Mutating a minibinder against the SAS-6 N-terminal domain

The starting design was a 67-residue minibinder with one helix and three strands, set against the N-terminal domain of spindle assembly abnormal protein 6 (SAS-6).

Target sequence: MQSIRVELSSEADLFFHYMHVIDEAGFLAIQEQQKLMVEFADYPNVLIRMLNNCIKEPHSHLAVFVMKQDVDARLDFIQNMEYKFVELMSCHFIRSPKEIVQHQIT

Starting design: ESSLEDLYKEAKEYMEEKFSDDDDIIEILVLRAKKDGDKLPLYIVELKGGSPPPPPKRFASITITVE

Co-folded model of the target and the binder:
Amino acid sequence: MQSIRVELSSEADLFFHYMHVIDEAGFLAIQEQQKLMVEFADYPNVLIRMLNNCIKEPHSHLAVFVMKQDVDARLDFIQNMEYKFVELMSCHFIRSPKEIVQHQIT
Amino acid sequence: ESSLEDLYKEAKEYMEEKFSDDDDIIEILVLRAKKDGDKLPLYIVELKGGSPPPPPKRFASITITVE
Repeated sequence: MQSIRVELSSEADLFFHYMHVIDEAGFLAIQEQQKLMVEFADYPNVLIRMLNNCIKEPHSHLAVFVMKQDVDARLDFIQNMEYKFVELMSCHFIRSPKEIVQHQIT
Repeated sequence: ESSLEDLYKEAKEYMEEKFSDDDDIIEILVLRAKKDGDKLPLYIVELKGGSPPPPPKRFASITITVE
């Protein structure tokens, strides 16, 4: 059984460390919730494509990170259309505990 | 079309309005993705926006791993 891990971290701020970890069961839930036409096997490639589009077409594709007071955060991929922003996909992130961040240096 | 900085402001305002009823939001950051080097799935992102006084440019990394 595979899982996919997306890590958002900063060398300059070791307490800025967030993880999105999802296995097939978790993905099926977001697939249904967000009505994604993406299979779990393709999910890493879809994430890569979303990020690549933000690089290739920065005026059309944006990634926005929303942080809450508790540990919850989300990364939203949005598209800038002529009249509005369209949400393409959202990934739920959890801020990492201090113990995990402090161990990654060794 | 506006400059990237104007677009980032518009996107941030859009998200702030979308979440205007959610008092738990600390910060909304637009991530400006850049590719540094050749390796998939490592991305360098510049964190746009944030609080409090505007810091120097801040960068983070996104890593995608299949386990």

The binder's first strand paired with the target strand from Ala63 to Met67, and its third with the one from Ser3 to Ser9. Its helix lay across target His59, Leu62 and Phe85, while its second strand met the target helix bearing Ile48, Leu51 and Ile55. All structures and effects on binding here are a prediction model's presumably reasonable guesses, not measurements.

Each step mutated the best design so far, the parent sequence. In every contact described, the binder residue comes first and its partners belong to the target.

The first step was S2H+A60I. Ser2 had no steady partner, and Ala60 rested against Ser10 and Phe16. The modelled interaction got weaker. His2 only grazed His59, and Ile60 reached Leu8 and Phe16, while binder Tyr43 lost its hydrogen bond to Asn52. The branched isoleucine may have nudged the strands out of place.

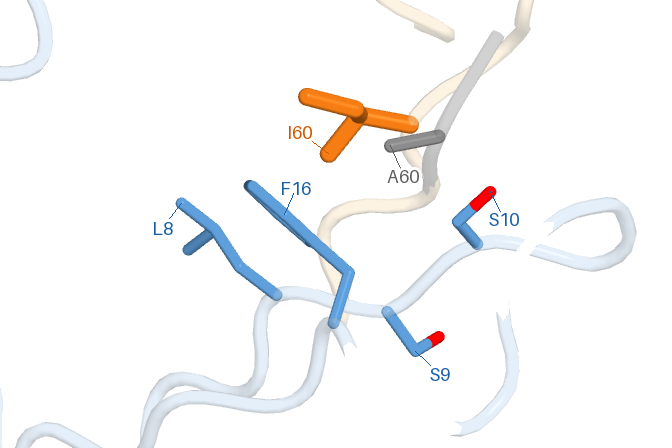
A60I near target Leu8, Ser10 and Phe16, with the old side chain gray, the new one orange and target residues blue. In every panel, a dashed line is a polar contact in that particular model; some don't hold up in repeat predictions, and the text doesn't count them.

Next came F59L+A60F, where Phe59 had a backbone hydrogen bond to Ser10 and Ala60 touched Ser10 and Phe16. This was expected to be a weaker binder. Leu59 kept the bond and Phe60 added Leu8, but binder Leu47 left Phe16. Bulk at position 60 again looked unhelpful, though it was never tested alone.

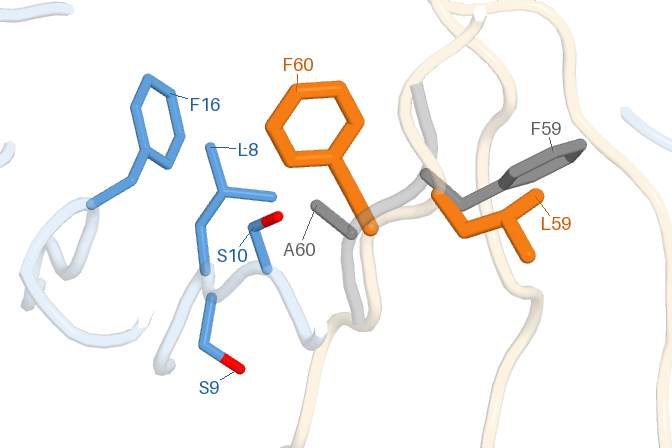
A60F and F59L beside target Leu8, Ser10 and Phe16.

In A11E+I62L+I64V, Ala11 had faced Phe85, Ile62 had touched Leu8 and Leu51, and Ile64 had met Val6, Leu47 and Ile48. The variant was far less likely to bind, by the model. Leu62 added Val6, and Val64 traded Leu47 for Pro44. Glu11 lay against Leu62 and Phe85, and binder Val7's future site, still a leucine, lost Leu62 and Asn80. A carboxylate on that greasy patch was a plausible cause.

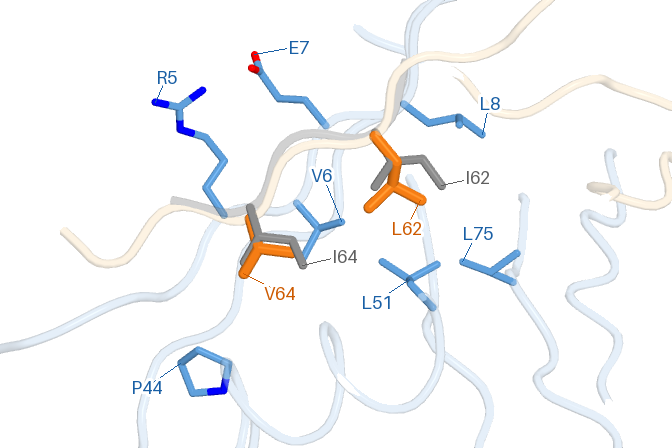
I64V and I62L with target Val6, Leu8, Pro44 and Leu51.

A11E+K35R+E67Q changed the alanine facing Phe85, a loop lysine brushing Ile55, and the terminal glutamate, which bonded to Ser3 and formed a salt bridge with Arg5. The modelled interface deteriorated sharply. Arg35 only skimmed Asn52 and Ile55, and Gln67 kept just the backbone bond to Ser3. Glu11 moved onto Leu62, and binder Leu4 left Pro58 and His59. A second large drop with A11E pointed to that charge unseating the helix.

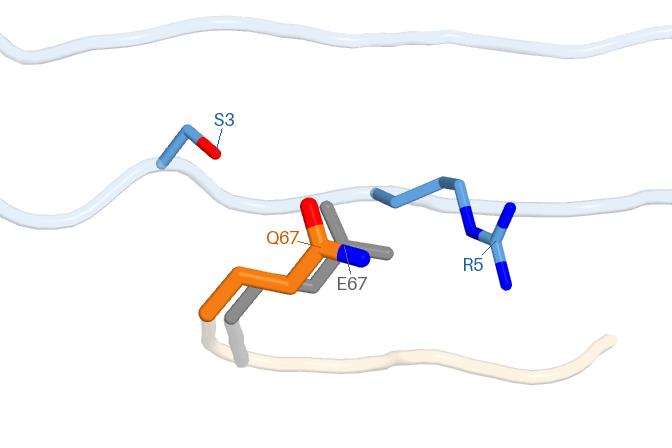
E67Q beside target Ser3 and Arg5.

L29V+L47H+I62V replaced two leucines that touched Phe16, along with the isoleucine against Leu8 and Leu51. The mutations were predicted to destabilize the complex. Val29 kept its backbone bond to Phe65 but turned to Met67, His47 found no steady partner, and Val62 retained only Leu51. Thinner hydrophobic cover over target Phe16 and Leu8 probably explained it.

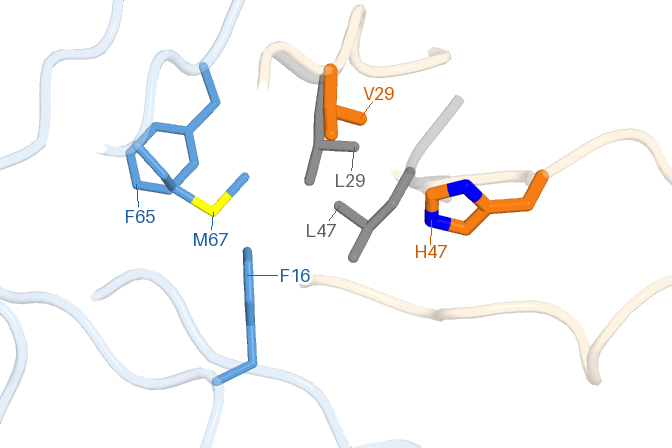
L29V and L47H near target Phe16, Phe65 and Met67.

The following step, E1I+A33E, altered the free N-terminal residue and an alanine resting on Ile55. Binding became less likely, by the model. Ile1 stayed clear of the target and Glu33 still touched Ile55. The contacts did not explain the drop, although a charge is a poor match for isoleucine.

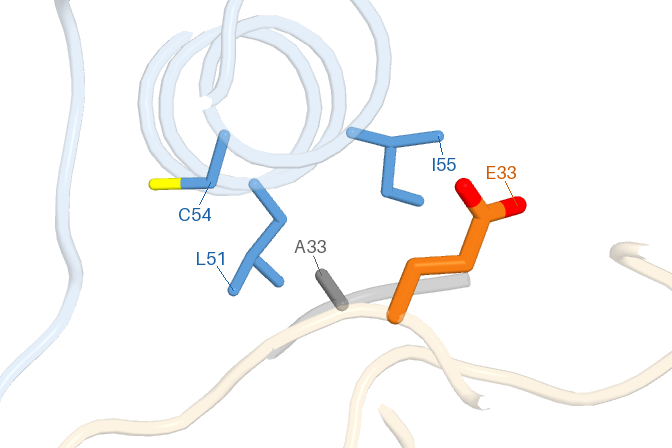
A33E next to target Leu51, Cys54 and Ile55.

With L47D+I62M, the outgoing Leu47 had covered Phe16, and Ile62 had sat against Leu8 and Leu51. The modelled interaction weakened. Asp47 made no steady contact, while Met62 extended to Val6 and Leu75, and binder Tyr43 lost Leu51 and Asn52. Methionine's longer reach apparently did not make up for what was lost around it.

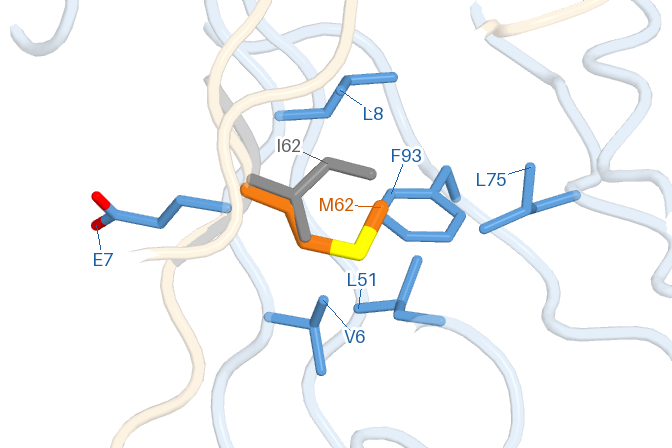
I62M among target Val6, Leu8, Leu51 and Leu75.

F19Y+I62K paired a mutation of the helix phenylalanine, which lay on Val66 and Arg74, with another of the isoleucine at Leu8 and Leu51. A weaker binder was expected. Tyr19 added hydrogen bonds to Arg74 and Asp76, but Lys62 had no steady partner and the binder shifted on the target. The cost of burying lysine among leucines probably outweighed the new bonds.

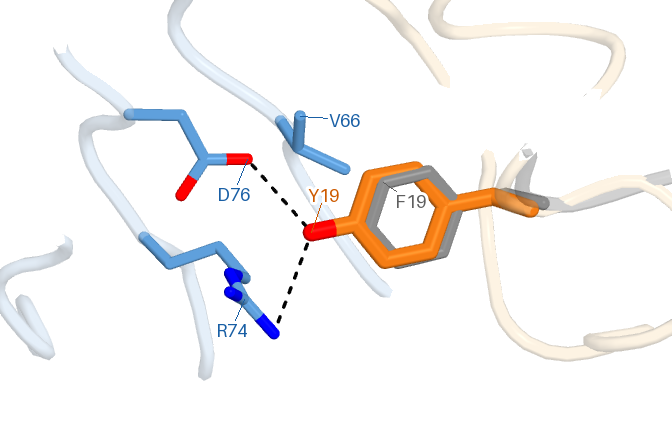
F19Y with target Val66, Arg74 and Asp76.

L7V+Y43I took out a leucine touching His59, Leu62, Asn80 and Phe85, and a tyrosine that lay on Leu51 and Ile55 and bonded to Asn52. The modelled interaction was about unchanged. Val7 held His59 and Leu62, and Ile43 held Leu51 and Ile55. The smaller side chains seemed to preserve the packing that mattered, unless their effects cancelled.

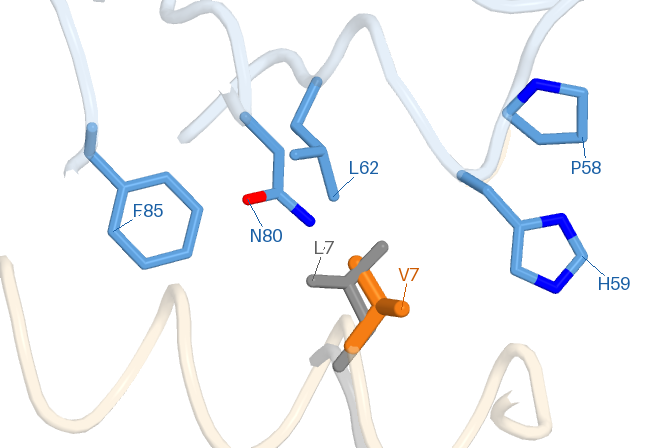
L7V near target His59, Leu62, Asn80 and Phe85.

L7V+E67N combined the same helix mutation with replacement of the glutamate that engaged Ser3 and Arg5. The modelled interface improved, and this became the parent sequence. Val7 again touched His59 and Leu62, and Asn67 kept only the backbone bond to Ser3. These reduced contacts did not explain the gain, but they suggested that the terminal salt bridge was dispensable.

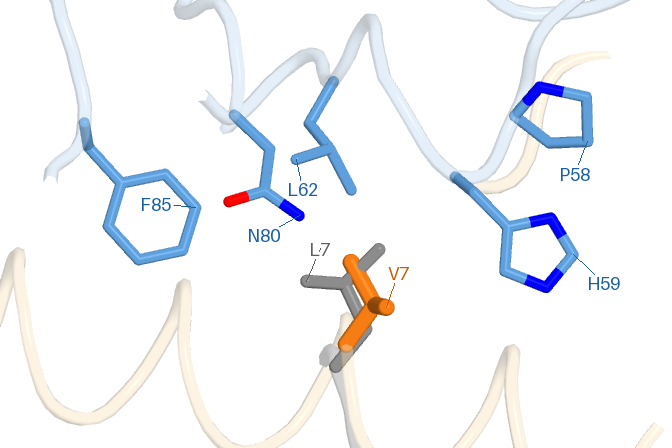
L7V with target Pro58, His59, Leu62 and Phe85.

Then came E10R+Y14E+S61I. Glu10 and Tyr14 both leaned on Phe85, and Ser61 paired through its backbone with Ser9. The model made this variant less likely to bind. All three replacements kept those partners, although binder Ala60 lost Phe16. Glutamate may have covered target Phe85 less well than an aromatic ring.

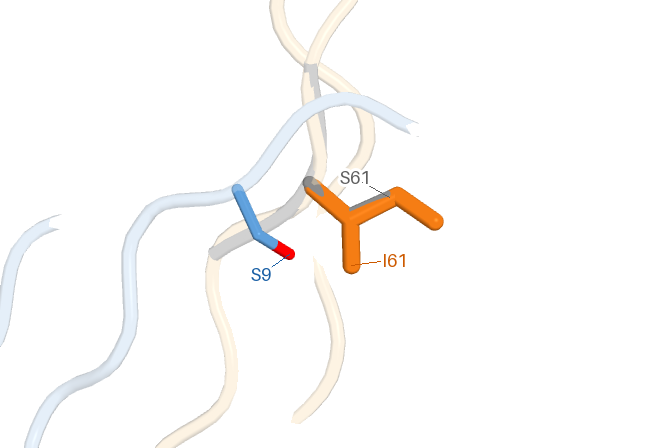
S61I opposite target Ser9.

Y14Q+A33F+N67E changed the tyrosine on Phe85, the alanine on Ile55 and the asparagine paired with Ser3. The complex was predicted to be less stable. Gln14 stayed on Phe85, Phe33 spread across Leu51, Cys54, Ile55 and Ala63, and Glu67 regained the salt bridge with Arg5. Losing the ring at position 14 or crowding position 33 could have been responsible, as could undoing E67N.

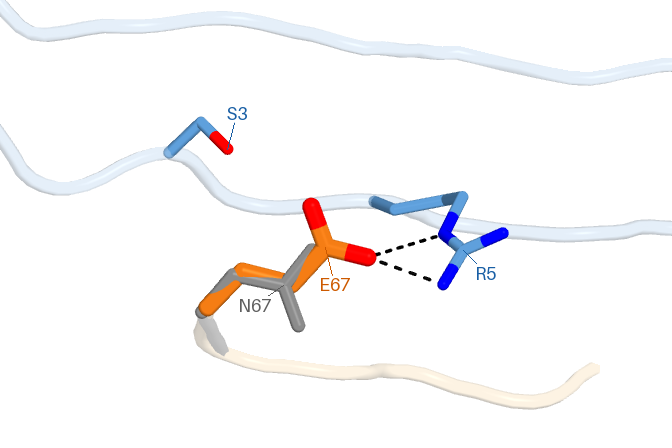
N67E beside target Ser3 and Arg5.

In Y8V+I28Q, the original tyrosine had rested on Leu62 and the isoleucine on Val66. The modelled interaction got much weaker. Neither replacement held a steady contact, and binder Leu31 and Ala60 lost Leu75 and Phe16, respectively. Shortening one hydrophobic side chain and making the other polar probably loosened the packing over the target's sheet.

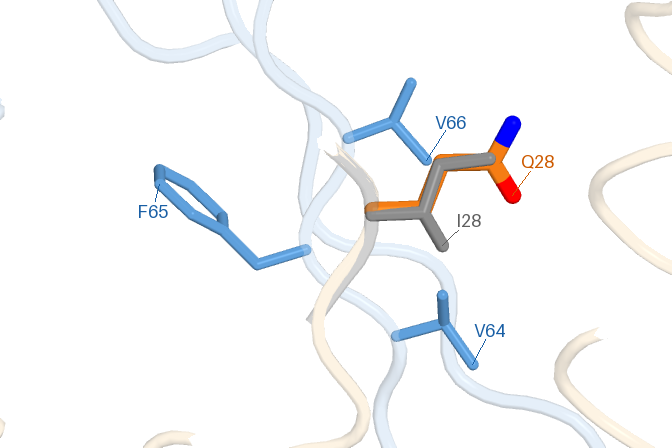
I28Q near target Val64, Phe65 and Val66.

I25M+A33V mutated a loop isoleucine touching Val66 and Lys68, plus the alanine on Ile55. Binding was about as likely as before, by the model, and the parent sequence stayed. Val33 added Leu51 and Cys54. Met25 moved to Gln69, while binder Asp24 and Ile26 lost backbone bonds to Gln69 and Met67. Gains and losses may have balanced.

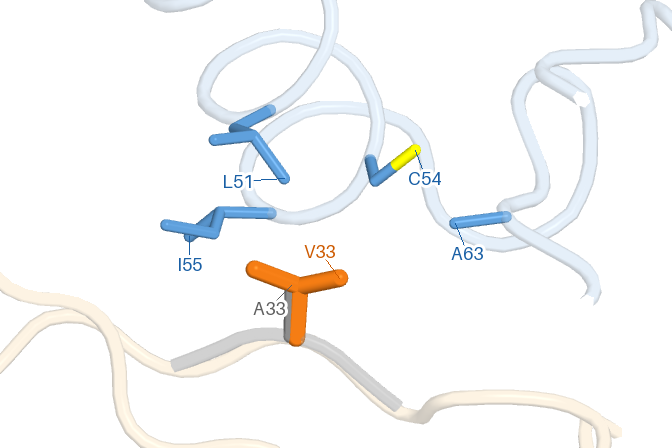
A33V against target Leu51, Cys54 and Ile55.

E27K+L29M+T65R involved three residues that paired through their backbones: Glu27 with Met67, Leu29 with Phe65, and Thr65 with Arg5. Leu29 also touched Phe16. The modelled interface deteriorated. The pairing survived and Met29 added packing on Phe65, but binder Leu31, Pro41 and Ala60 each lost a hydrophobic partner. Placing Arg65 opposite target Arg5 may also have brought repulsion.

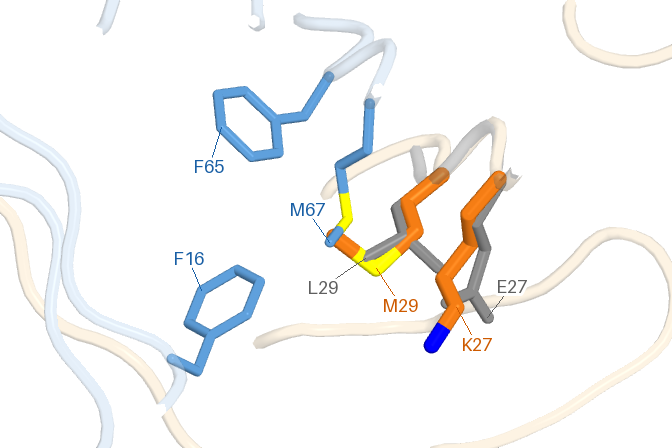
L29M and E27K with target Phe16, Phe65 and Met67.

In R32V+K35R+L40F, Arg32 and Leu40 had no steady partners, and Lys35 merely brushed Asn52 and Ile55. The trio was predicted to stabilize the complex and became the parent sequence. Val32 remained out of contact, Arg35 hydrogen-bonded to Asn52, and Phe40 settled on Leu51 and Ile55. Binder Phe59 also gained Leu8 and Phe16, though Ala33 and Pro41 left the target helix. An aromatic ring on that hydrophobic face, with a polar bond beside it, was a plausible reason, but no mutation was isolated.

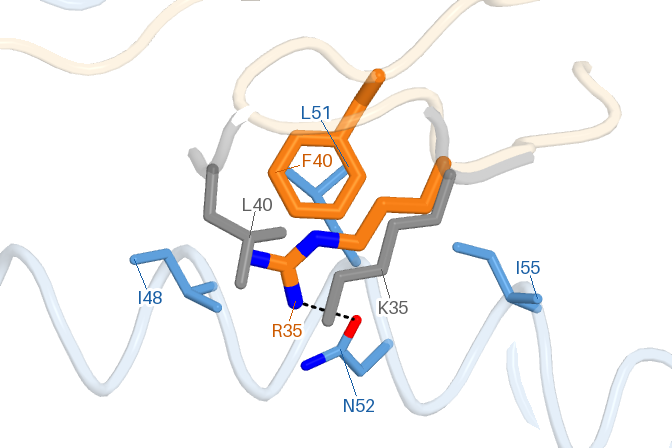
K35R and L40F beside target Leu51, Asn52 and Ile55.

M15Y+F59T+S61I replaced a methionine on Val64 and Asp76, the phenylalanine now against Leu8, Phe16 and Phe65, and the serine paired with Ser9. This was expected to bind more weakly. Tyr15 added Val66, Ile78 and a hydrogen bond to Asp76, and Ile61 kept its pairing. Thr59 made only a backbone bond to Ser10, and binder Phe40 lost Leu51. Removing the ring from its hydrophobic cluster was the likeliest cost.

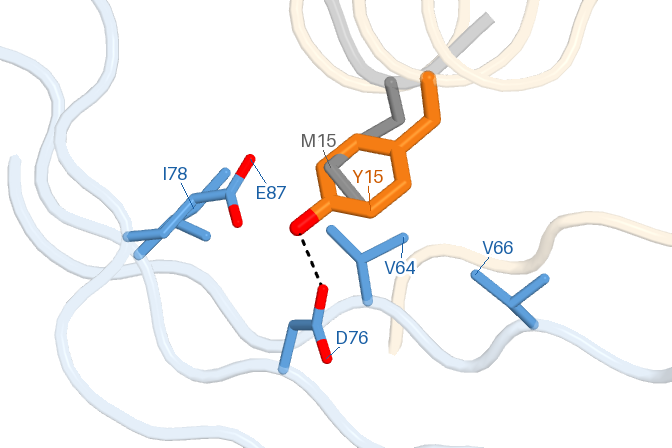
M15Y with target Val64, Val66, Asp76 and Ile78.

S2E+M15Y changed a serine that grazed His59 and the same methionine on Val64 and Asp76. The modelled interaction held about steady. Glu2 made a backbone bond to His59, and Tyr15 repeated its added contacts, but binder Tyr14 lost Ile78, Phe19 lost Arg74, and Asp22 lost its salt bridge with Lys68. The tyrosine seemed to gain at its neighbours' expense, and its tolerance here cast suspicion on F59T or S61I in the previous step.

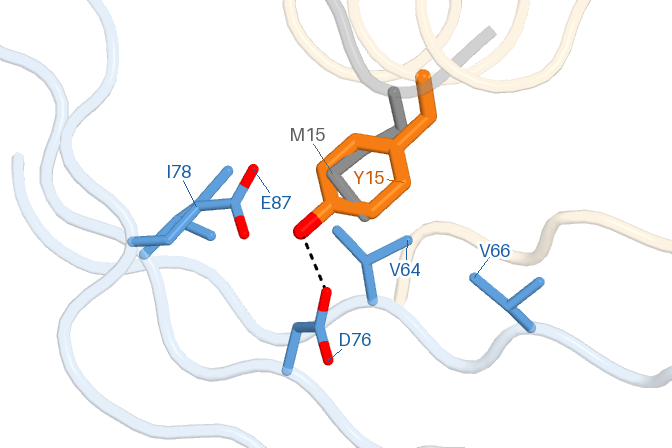
M15Y among target Val64, Val66, Asp76 and Ile78.

The best design overall carried L7V+R32V+K35R+L40F+E67N. It had a confidently modelled interface and was far more likely to bind than the starting design, by the model.

Final design: ESSLEDVYKEAKEYMEEKFSDDDDIIEILVLVAKRDGDKFPLYIVELKGGSPPPPPKRFASITITVN

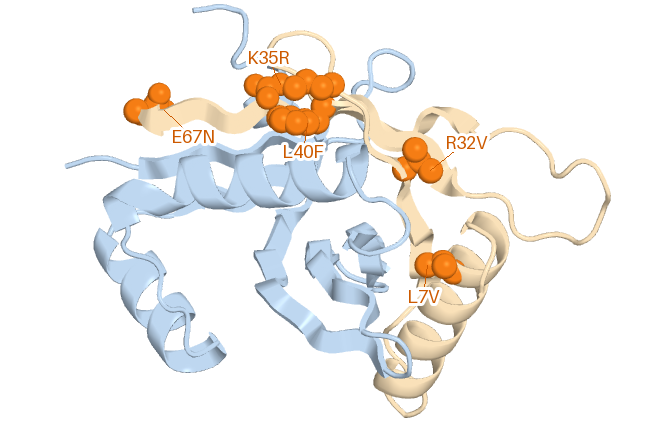
The final complex, with the target pale blue, the binder pale orange and the side chains that differ from the start as orange spheres.

For this target, the predictions favor a binder that pairs with both strands, Ser3 to Ser9 and Ala63 to Met67, and covers the nearby hydrophobic surfaces. On the binder's helix, that means valine at position 7, a small uncharged residue at 11, and aromatics at 8 and 14, against target His59, Leu62 and Phe85. On its strands, it means isoleucine at 28 for target Val66, and phenylalanine at 59, alanine at 60 and isoleucine at 62 around target Leu8, Phe16 and Leu51. Binder Phe40 and Arg35 suit the target helix at Leu51, Asn52 and Ile55, and position 67 appears to need only backbone pairing.

The predictions disfavor charge at binder positions 11, 33 and 62, bulk at 60, and polar replacements for Tyr14, Ile28, Leu47 or Phe59. These preferences are inferred from combined mutations, and added contacts alone were a poor guide to which variants the model preferred.